Reading a minibinder's interface with holo-[acyl-carrier-protein] synthase

A tyrosine stands at the edge of an isoleucine-rich sheet, next to a strip of serine and threonine hydroxyls. This is our site on holo-[acyl-carrier-protein] synthase from Pseudomonadota, and facing it is a helical binder of 68 residues. However believable they look, all the structures and binding effects here are computed, and none is measured.

Target: MIDDILGLGCDILEVDRLEGLLRKGRDVFIKRVLTTAEIDEYERRSDKSAIRGTLFVATRYCAKEAFSKAMGTGVGAHFSFQDLSVLNSDSGAPVLVYSERLENWLQSRRAQAKISISDEQNYVIATVILYSKQ

Starting binder: HSEYREIVEFFERLEKSLPDEQKLIAKSLLKVFEQLFDDDDDNPEALEKFREKFLDTIRSFSFRRFFR

Modelled complex:
């Protein structure tokens, strides 16, 4: 039973615009946005093709922006890109893994999160909802 | 009709009337709604709060931001 909706965030990103950002410093951008756990998967996908690596970065960047919007804080003092890993289960569904400080933030609010990530045509869309449940 | 079904029908009608670009956002929002709520046990206050945040989200995205 859903008790309350604490926040909702959505972000949409054109993949071509991300490629422009990456040209300004791919390694710096990757290290800033992806956690250590995510970098392993990024490298595996990039080895298969450049576009798969780019889409991996795009989806994680988009997901983390959406998460920060759902928190109501944006990326900054309470949330950094390093506080959230977006991994995949064996079925391919997104799995959220939190740093200690982000987990504490969520627990203090009795908050849980759901996420939807998709890519359609040249866009990536991510939506995060924060809710409480009894 | 349950309040859940009324909300789903509302979102589907709204999606059909949106420009193609905002349709993508509406679909993504509906996907999290469907992950979160069940047809037969939903809290009406939480459902209404979701609807309000859904509309706020749609309004916050400008056409130009998506397609610059």
């Amino acid at each position: 039973m859903i008790d309350d909706i604490l926040g909702l965030g959505c972000d949409i990103l054109e993949v071509d615009r991300l490629e422009g950002l990456l040209r300004k410093g791919r390694d710096v951008f990757i290290k800033r946005v992806l956690t250590t756990a995510e970098i392993d998967e990024y490298e595996r996908r990039s080895d298969k093709s450049a576009i798969r690596g780019t889409l991996f970065v795009a989806t994680r960047y988009c997901a983390k922006e959406a998460f920060s919007k759902a928190m109501g804080t944006g990326v900054g003092a309470h949330f950094s890109f390093q506080d959230l890993s977006v991994l995949n289960s064996d079925s391919g569904a997104p799995v959220l893994v939190y740093s200690e400080r982000l987990e504490n933030w969520l627990q203090s609010r009795r908050a849980q999160a759901k996420i939807s990530i998709s890519d359609e045509q040249n866009y990536v869309i991510a939506t995060v909802i924060l809710y409480s449940k009894q | 009709h349950s309040e859940y079904r009324e909300i789903v029908e509302f979102f589907e009608r709204l999606e059909k009337s949106l420009p193609d670009e905002q349709k993508l956002i509406a679909k993504s929002l509906l996907k999290v709604f469907e992950q979160l709520f069940d047809d037969d046990d939903d809290n009406p206050e939480a459902l209404e709060k979701f609807r309000e945040k859904f509309l706020d989200t749609i309004r916050s995205f400008s056409f130009r931001r998506f397609f610059r």

Each mutant is built on, and compared with, the best design so far, which we call the baseline. The residues being changed are the binder's, and the partners they touch are the target's.

1. What is your verdict on S28P+F50L+R65V: help, hindrance or neither? Ser28, in binder helix 2, touches Ile125 and hydrogen-bonds to Thr127; Phe50, in helix 3, covers Leu8 and Ile129; Arg65, in helix 4, has no steady partner. Prediction: a large hindrance. Pro28 loses the hydrogen bond, Leu50 trades Leu8 for Ile5, and Val65 grazes Ile12. Proline lacks a backbone NH, so it may also strain the helix.

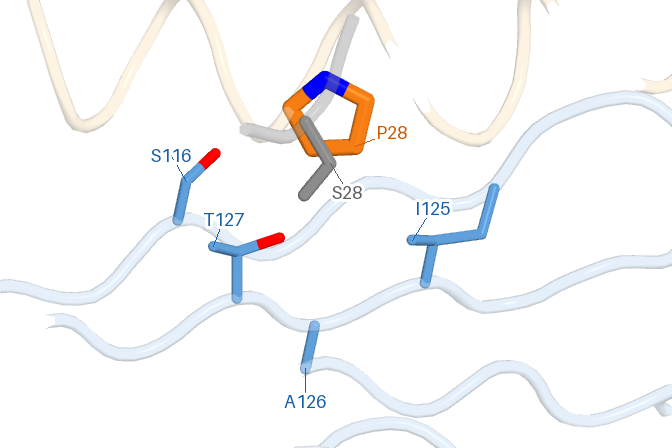
S28P near Ile125 and Thr127, with the old side chain gray, the new one orange and target residues blue. These views use one predicted model apiece and draw its polar contacts as dashes; only those that persist from model to model count as bonds in the text.

2. Does E21Q+S28N+A46F compromise recognition? Glu21, in a loop, has no lasting contact, Ser28 bonds to Thr127, and Ala46 touches Ile2. Prediction: yes, it is compromised. Yet Gln21 bonds to Tyr123, Asn28 to Ser116, Ser118 and Thr127, and Phe46 spreads over Ile2, Asp3 and Asp4. Binder Phe37 and Asn43 lose contact with Ile5 and Asp3, respectively, so perhaps the bulky ring disturbs that end.

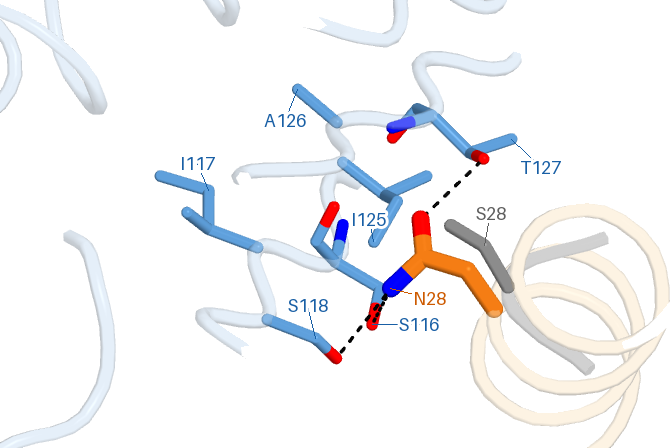
S28N beside Ser116, Ser118 and Thr127.

3. True or false: S28F+F66V changes binding very little? Ser28 meets Ile125 and Thr127, while Phe66 has no regular partner. Prediction: false; binding deteriorates sharply. Phe28 lies across the strands around Ser116 and Ile125, and Val66 reaches Ile12, but binder Leu24 loses Glu120, Tyr123 and Ile125. The ring may wedge that end of the helix away.

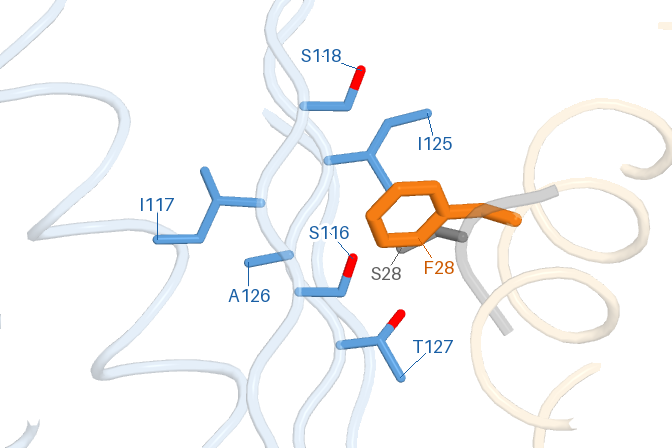
S28F against Ser116, Ser118, Ile125 and Thr127.

4. Does L24P+S28T+R68M raise, lower or preserve binding? Leu24 nestles among Ile12, Glu120, Tyr123 and Ile125, Ser28 bonds to Thr127, and Arg68 sits near the like-charged Arg17. Prediction: it lowers binding greatly. Thr28 keeps serine's contacts and Met68 removes the repulsion, but Pro24 retains only Ile125. Lost packing and a strained helix are the likely costs.

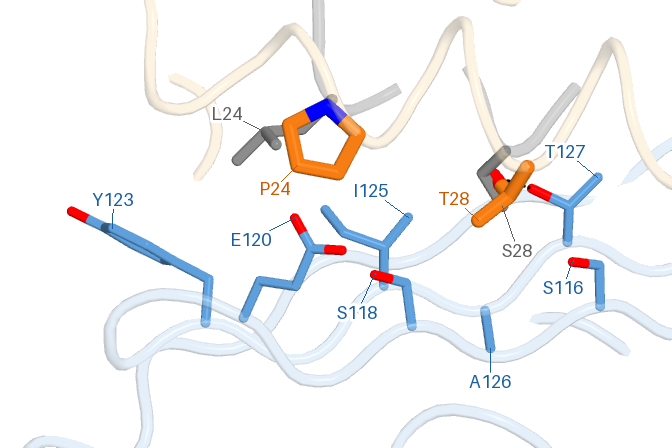
S28T and L24P near Glu120, Tyr123, Ile125 and Thr127.

5. Does K27E+Q35K+K49F hold the target more tightly? Lys27 brushes Glu120, Gln35 bonds to the Ile115 backbone, and Lys49 pairs with Asp4 while touching Ile5. Prediction: seemingly not; its grip loosens greatly. Lys35 keeps the backbone bond, but Phe49 forfeits the salt bridge and Glu27 makes no steady contact. Removing positive charges near target acids plausibly hurts.

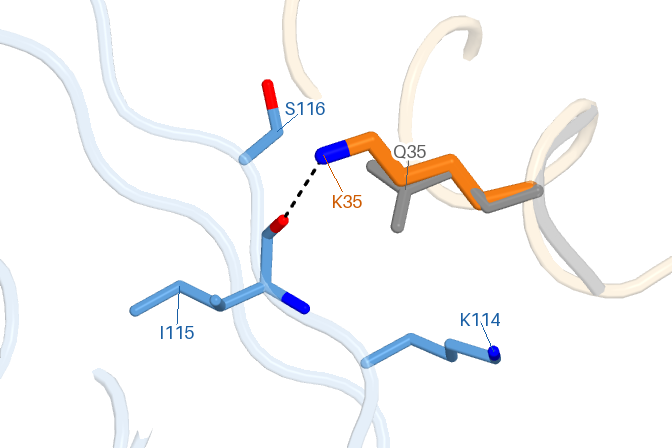
Q35K beside Lys114, Ile115 and Ser116.

6. Would you call L24Y+D41W+K53M a help, a hindrance or neither? Leu24 occupies the patch by Tyr123, Asp41 skims Met1, and Lys53 lies along Ile5, Gly7 and Leu8. Prediction: a hindrance. Tyr24 and Met53 keep the old partners, and Trp41 covers Met1 and Ile2. Binder Ala46 and Lys49 slip off Ile2 and Ile5, but the contacts offer no clear explanation.

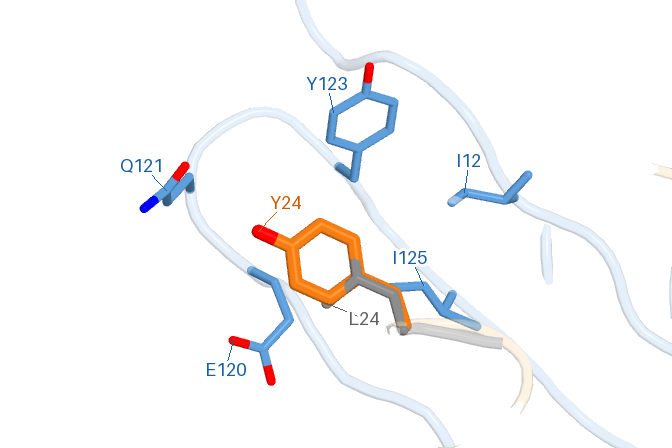
L24Y among Ile12, Glu120, Tyr123 and Ile125.

7. Is recognition compromised by V32Y+N43L+F61M? Val32 rests on Ser116, Thr127 and Ile129, Asn43 bonds to the backbone of Ile2 and Asp3, and Phe61 covers Cys10 and Ile12. Prediction: yes, severely. No reliable binding arrangement emerges, so we cannot read new contacts. Tyrosine may be too large for this spot, and leucine's side chain cannot hydrogen-bond.

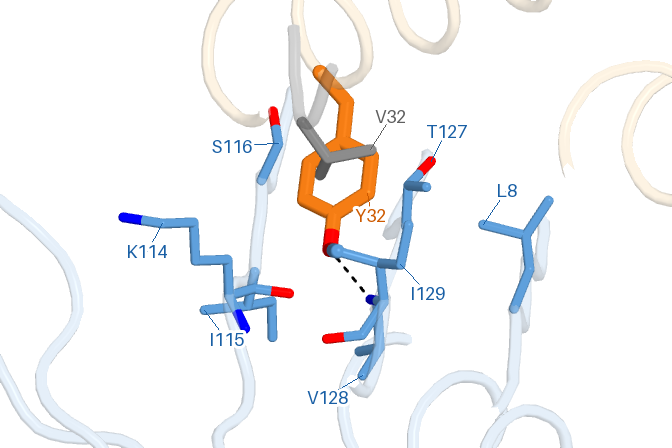
V32Y with Ser116, Thr127 and Ile129.

8. True or false: L24F+V32Q makes little difference? Leu24 touches Ile12, Glu120, Tyr123 and Ile125, and Val32 sits against Ser116, Thr127 and Ile129. Prediction: false; binding improves, and this becomes the baseline. The binder shifts, with Phe24 against Glu120, Gln121 and Tyr123. Gln32 bonds to Ser118, Thr127 and the backbone of Ser116 and Ile125, while binder Ser28 gives up Thr127. An amide both donates and accepts hydrogen bonds, which probably suits this polar strip, though the two changes cannot be credited separately.

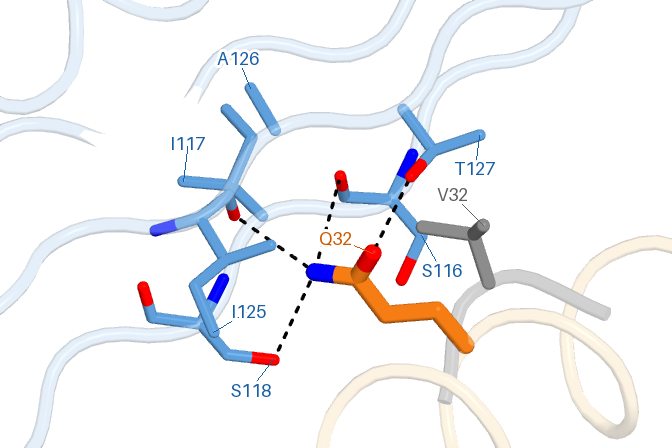
V32Q among Ser116, Ser118, Ile125 and Thr127, with the old binder laid onto the new pose.

9. Will S28N+K31A raise, lower or preserve binding? Ser28 now only grazes Ser118, Glu120 and Ile125, and Lys31 has no fixed partner. Prediction: it lowers binding steeply. Asn28 bonds to Ser118 and Glu120, and Ala31 stays out of contact. The contacts do not explain the drop; added hydrogen bonds need not repay the cost of shedding water.

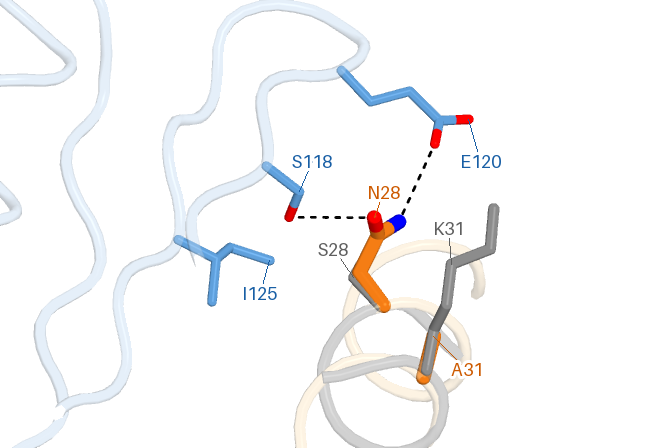
S28N and K31A near Ser118, Glu120 and Ile125.

10. Does E21K+L29M+F66Y grip more tightly? Glu21 brushes Gln121, Leu29 touches Ile125, and Phe66 now leans on Ile12 and Tyr123. Prediction: seemingly not; the grip is far looser. All three replacements keep the same partners, leaving the loss unexplained at the interface. An effect on the binder's own fold is possible.

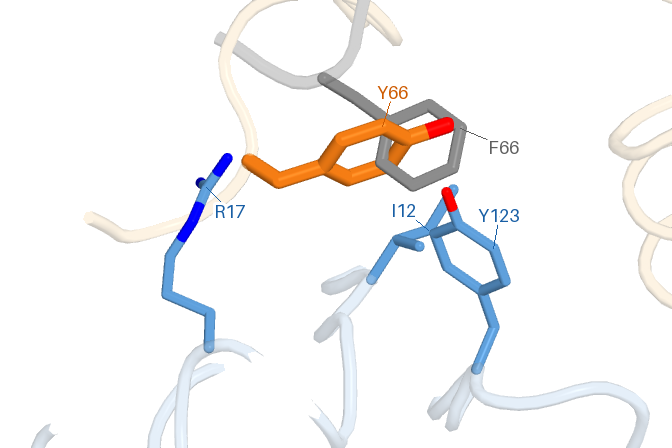
F66Y near Ile12, Arg17 and Tyr123.

11. Your verdict on E21L+L36Y: help, hindrance or neither? Glu21 skims Gln121, while Leu36 lies over Lys114, Ile115, Ser116 and Thr127, its backbone bonding to Lys114. Prediction: a major hindrance. The binder moves and Leu21 finds Ile12, but Tyr36 touches only Lys114. Binder Phe24 loses Gln121 and Tyr123, and Gln32 loses Ser118. The ring probably fits poorly where leucine lay.

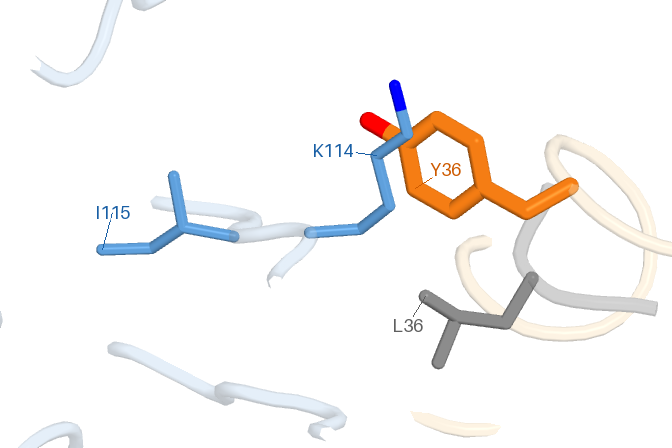
L36Y beside Lys114 and Ile115.

12. Does recognition suffer with E21K+F50H+F66K? Glu21 is barely engaged, Phe50 covers Leu8 and Ile129, and Phe66 meets Ile12 and Tyr123. Prediction: yes, badly. The modelled complex has no trustworthy arrangement. Putting polar side chains against two largely greasy patches is a plausible cause.

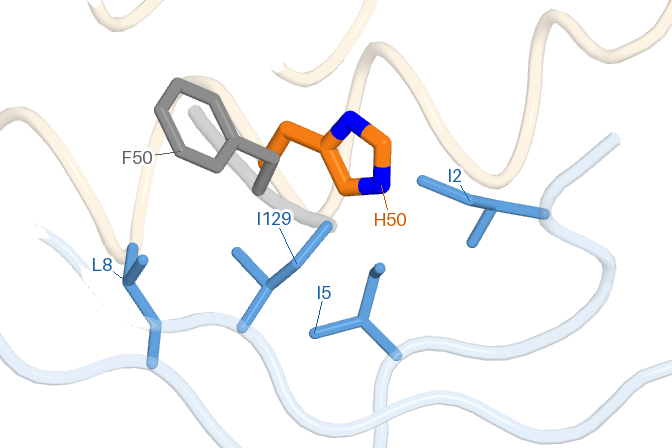
F50H with Ile2, Ile5, Leu8 and Ile129.

13. True or false: Q32A+D42P+A46F leaves binding much the same? Gln32 bonds across the polar strip, Asp42 bonds to the Ile2 backbone, and Ala46 touches Asp4. Prediction: false; binding deteriorates greatly. Ala32 merely touches Thr127, Pro42 disengages, and Phe46 spreads over Ile2, Asp4 and Ile5. The extra packing apparently cannot replace the lost hydrogen bonds.

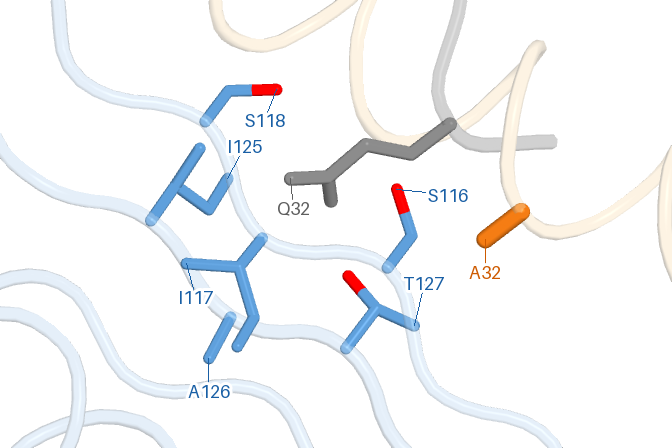
Q32A facing Ser116, Ser118, Ile125 and Thr127.

14. Is binding raised, lowered or preserved by L29I+F50L? Leu29 contacts Ile125, and Phe50 spans Leu8 and Ile129. Prediction: lowered, by a lot. Ile29 keeps Ile125, but Leu50 reaches only Ile5, and a new salt bridge from binder Arg68 to Asp11 does not compensate. As in mutant 1, leucine may be too small to stand in for the ring.

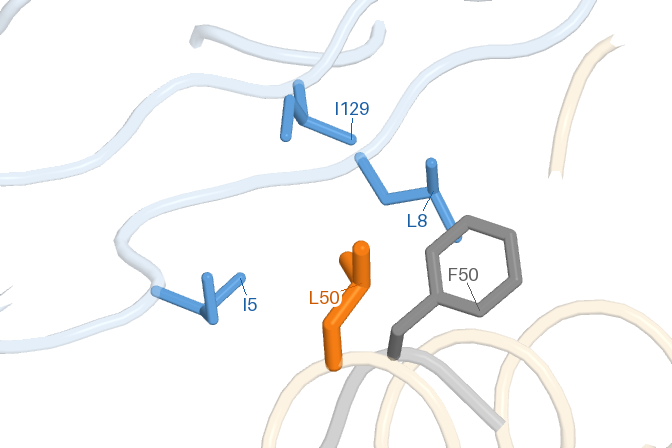
F50L near Ile5, Leu8 and Ile129.

15. Does Q32R+F54Y hold on more tightly? Gln32 bonds to Ser118, Thr127 and the nearby backbone, and Phe54 rests against Leu8 and Cys10. Prediction: seemingly not; its grip is far weaker. No dependable pose appears. Arginine is longer, charged and unable to accept hydrogen bonds with its side chain, while Tyr54 might bring a hydroxyl into nonpolar surroundings.

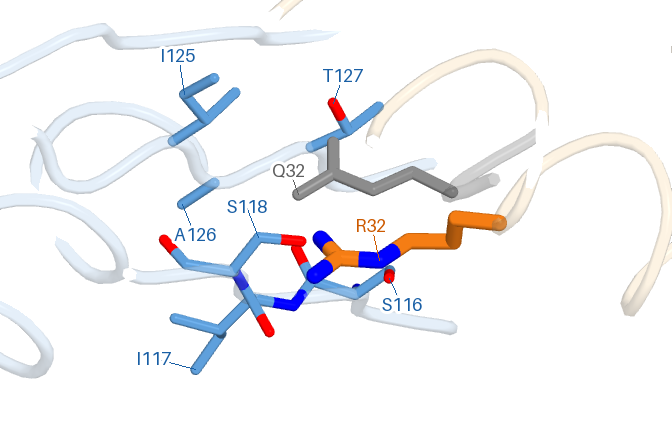
Q32R by Ser116, Ser118 and Thr127, with the mutant laid onto the baseline pose.

16. How do you judge I25V+E34K+F61N: help, hindrance or neither? Ile25 touches Ile125, Glu34 has no steady partner, and Phe61 only brushes Cys10 and Lys69. Prediction: a help, and all three changes pass into the baseline. Val25 meets Ile12, while Lys34 and Asn61 make no lasting contact. Elsewhere, binder Ser62 bonds to Asp11, and binder Arg65 pairs with Glu14 and bonds to Tyr123. Smaller side chains may let helix 4 settle against the target, but no single change is isolated.

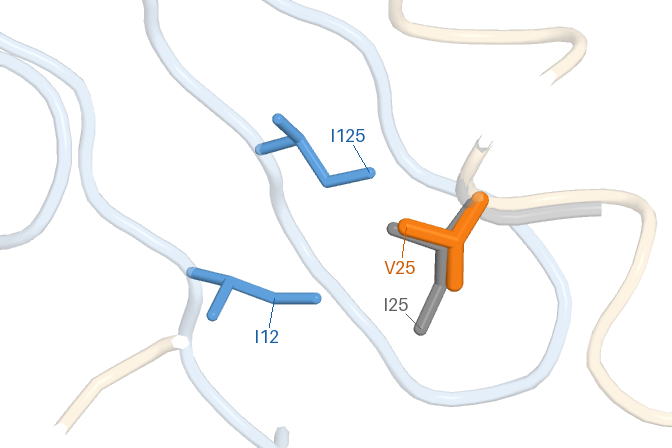
I25V beside Ile12 and Ile125.

17. Does F24L+L36V compromise recognition? Phe24 lies against Glu120, Gln121 and Tyr123, and Leu36 stretches from Lys114 to Ile129. Prediction: yes, heavily. The binder shifts, Leu24 meets Ile12, Glu120 and Ile125, and Val36 meets Ile2, Lys114 and Tyr131. Binder Gln32 loses its bonds to Ser118 and Ile125, suggesting that its flanking residues help position it.

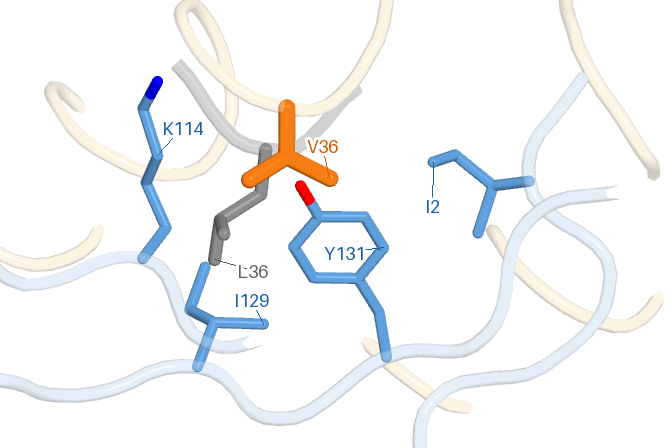
L36V near Ile2, Lys114, Ile129 and Tyr131.

18. True or false: Q32V+N43T hardly alters binding? Gln32 bridges the strands bearing Ser116 and Thr127, and Asn43 holds the backbone of Ile2 and Asp3. Prediction: false; binding falls off sharply. Val32 touches Ser116 and Thr127 without hydrogen bonds, and Thr43 lets go. Two polar anchors vanish together, and either could matter.

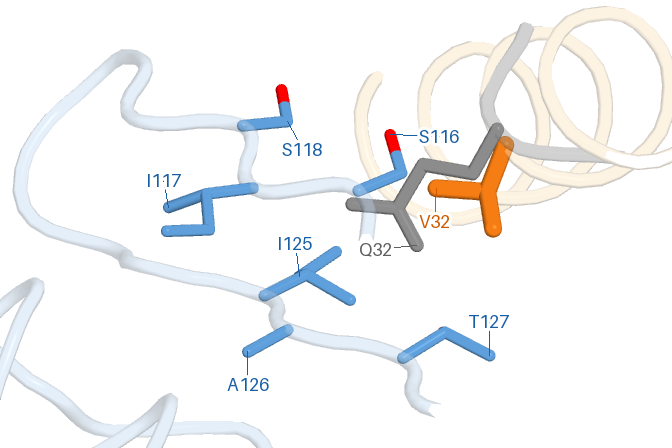
Q32V facing Ser116, Ser118 and Thr127.

19. Does S28N+Q32A+D40E raise, lower or preserve binding? Ser28 lightly touches Ser118, Glu120 and Ile125, Gln32 bonds across the strip, and Asp40 has no regular partner. Prediction: it lowers binding greatly. Asn28 takes up bonds to Ser116, Ser118 and Thr127, Ala32 only touches Thr127, and Glu40 stays free. An amide one helical turn away seems a poor substitute for Gln32.

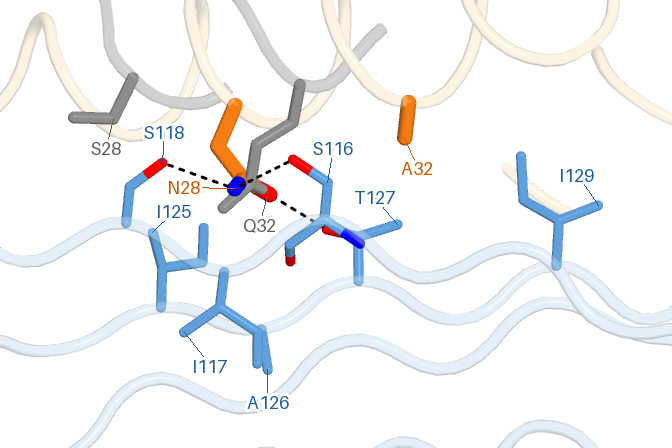
Q32A and S28N near Ser116, Ser118, Ile125 and Thr127.

The best design is mutant 16, carrying L24F+V32Q and I25V+E34K+F61N. It is predicted to bind far better than the start, with a confidently modelled interface.

Final binder: HSEYREIVEFFERLEKSLPDEQKFVAKSLLKQFKQLFDDDDDNPEALEKFREKFLDTIRSNSFRRFFR

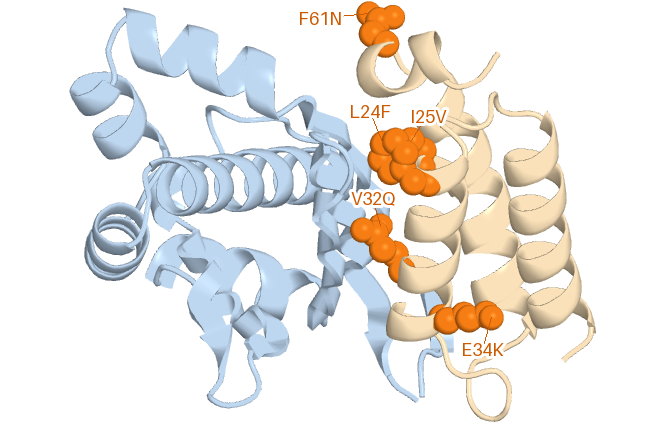
The whole final complex, with the target pale blue, the binder pale orange and side chains that differ from the start as orange spheres.

So what does this target want? Since changes always came in groups, each preference is an inference. At the centre, the predictions favor glutamine at binder position 32, bonding to the target's Ser118, Thr127 and strand backbone. Around it they favor Phe24 against Tyr123, Leu36 across the sheet and a small serine at 28. Nonpolar side chains suit the greasy patches: binder Phe50 over Leu8 and Ile129, and Val25, Phe63 and Phe66 around Ile12. At the edges, the favored design uses polar partners: binder Asp42 and Asn43 for the target's N-terminal backbone, Lys49 for Asp4, Ser62 for Asp11 and Lys69, and Arg65 for Glu14 and Tyr123.

The predictions disfavor mutants with proline in helix 2, larger residues at 28, tyrosine, arginine or alanine at 32, tyrosine or valine at 36, or leucine or histidine at 50. Nor do they reward extra contacts as such, since several mutants gain them and still fare worse.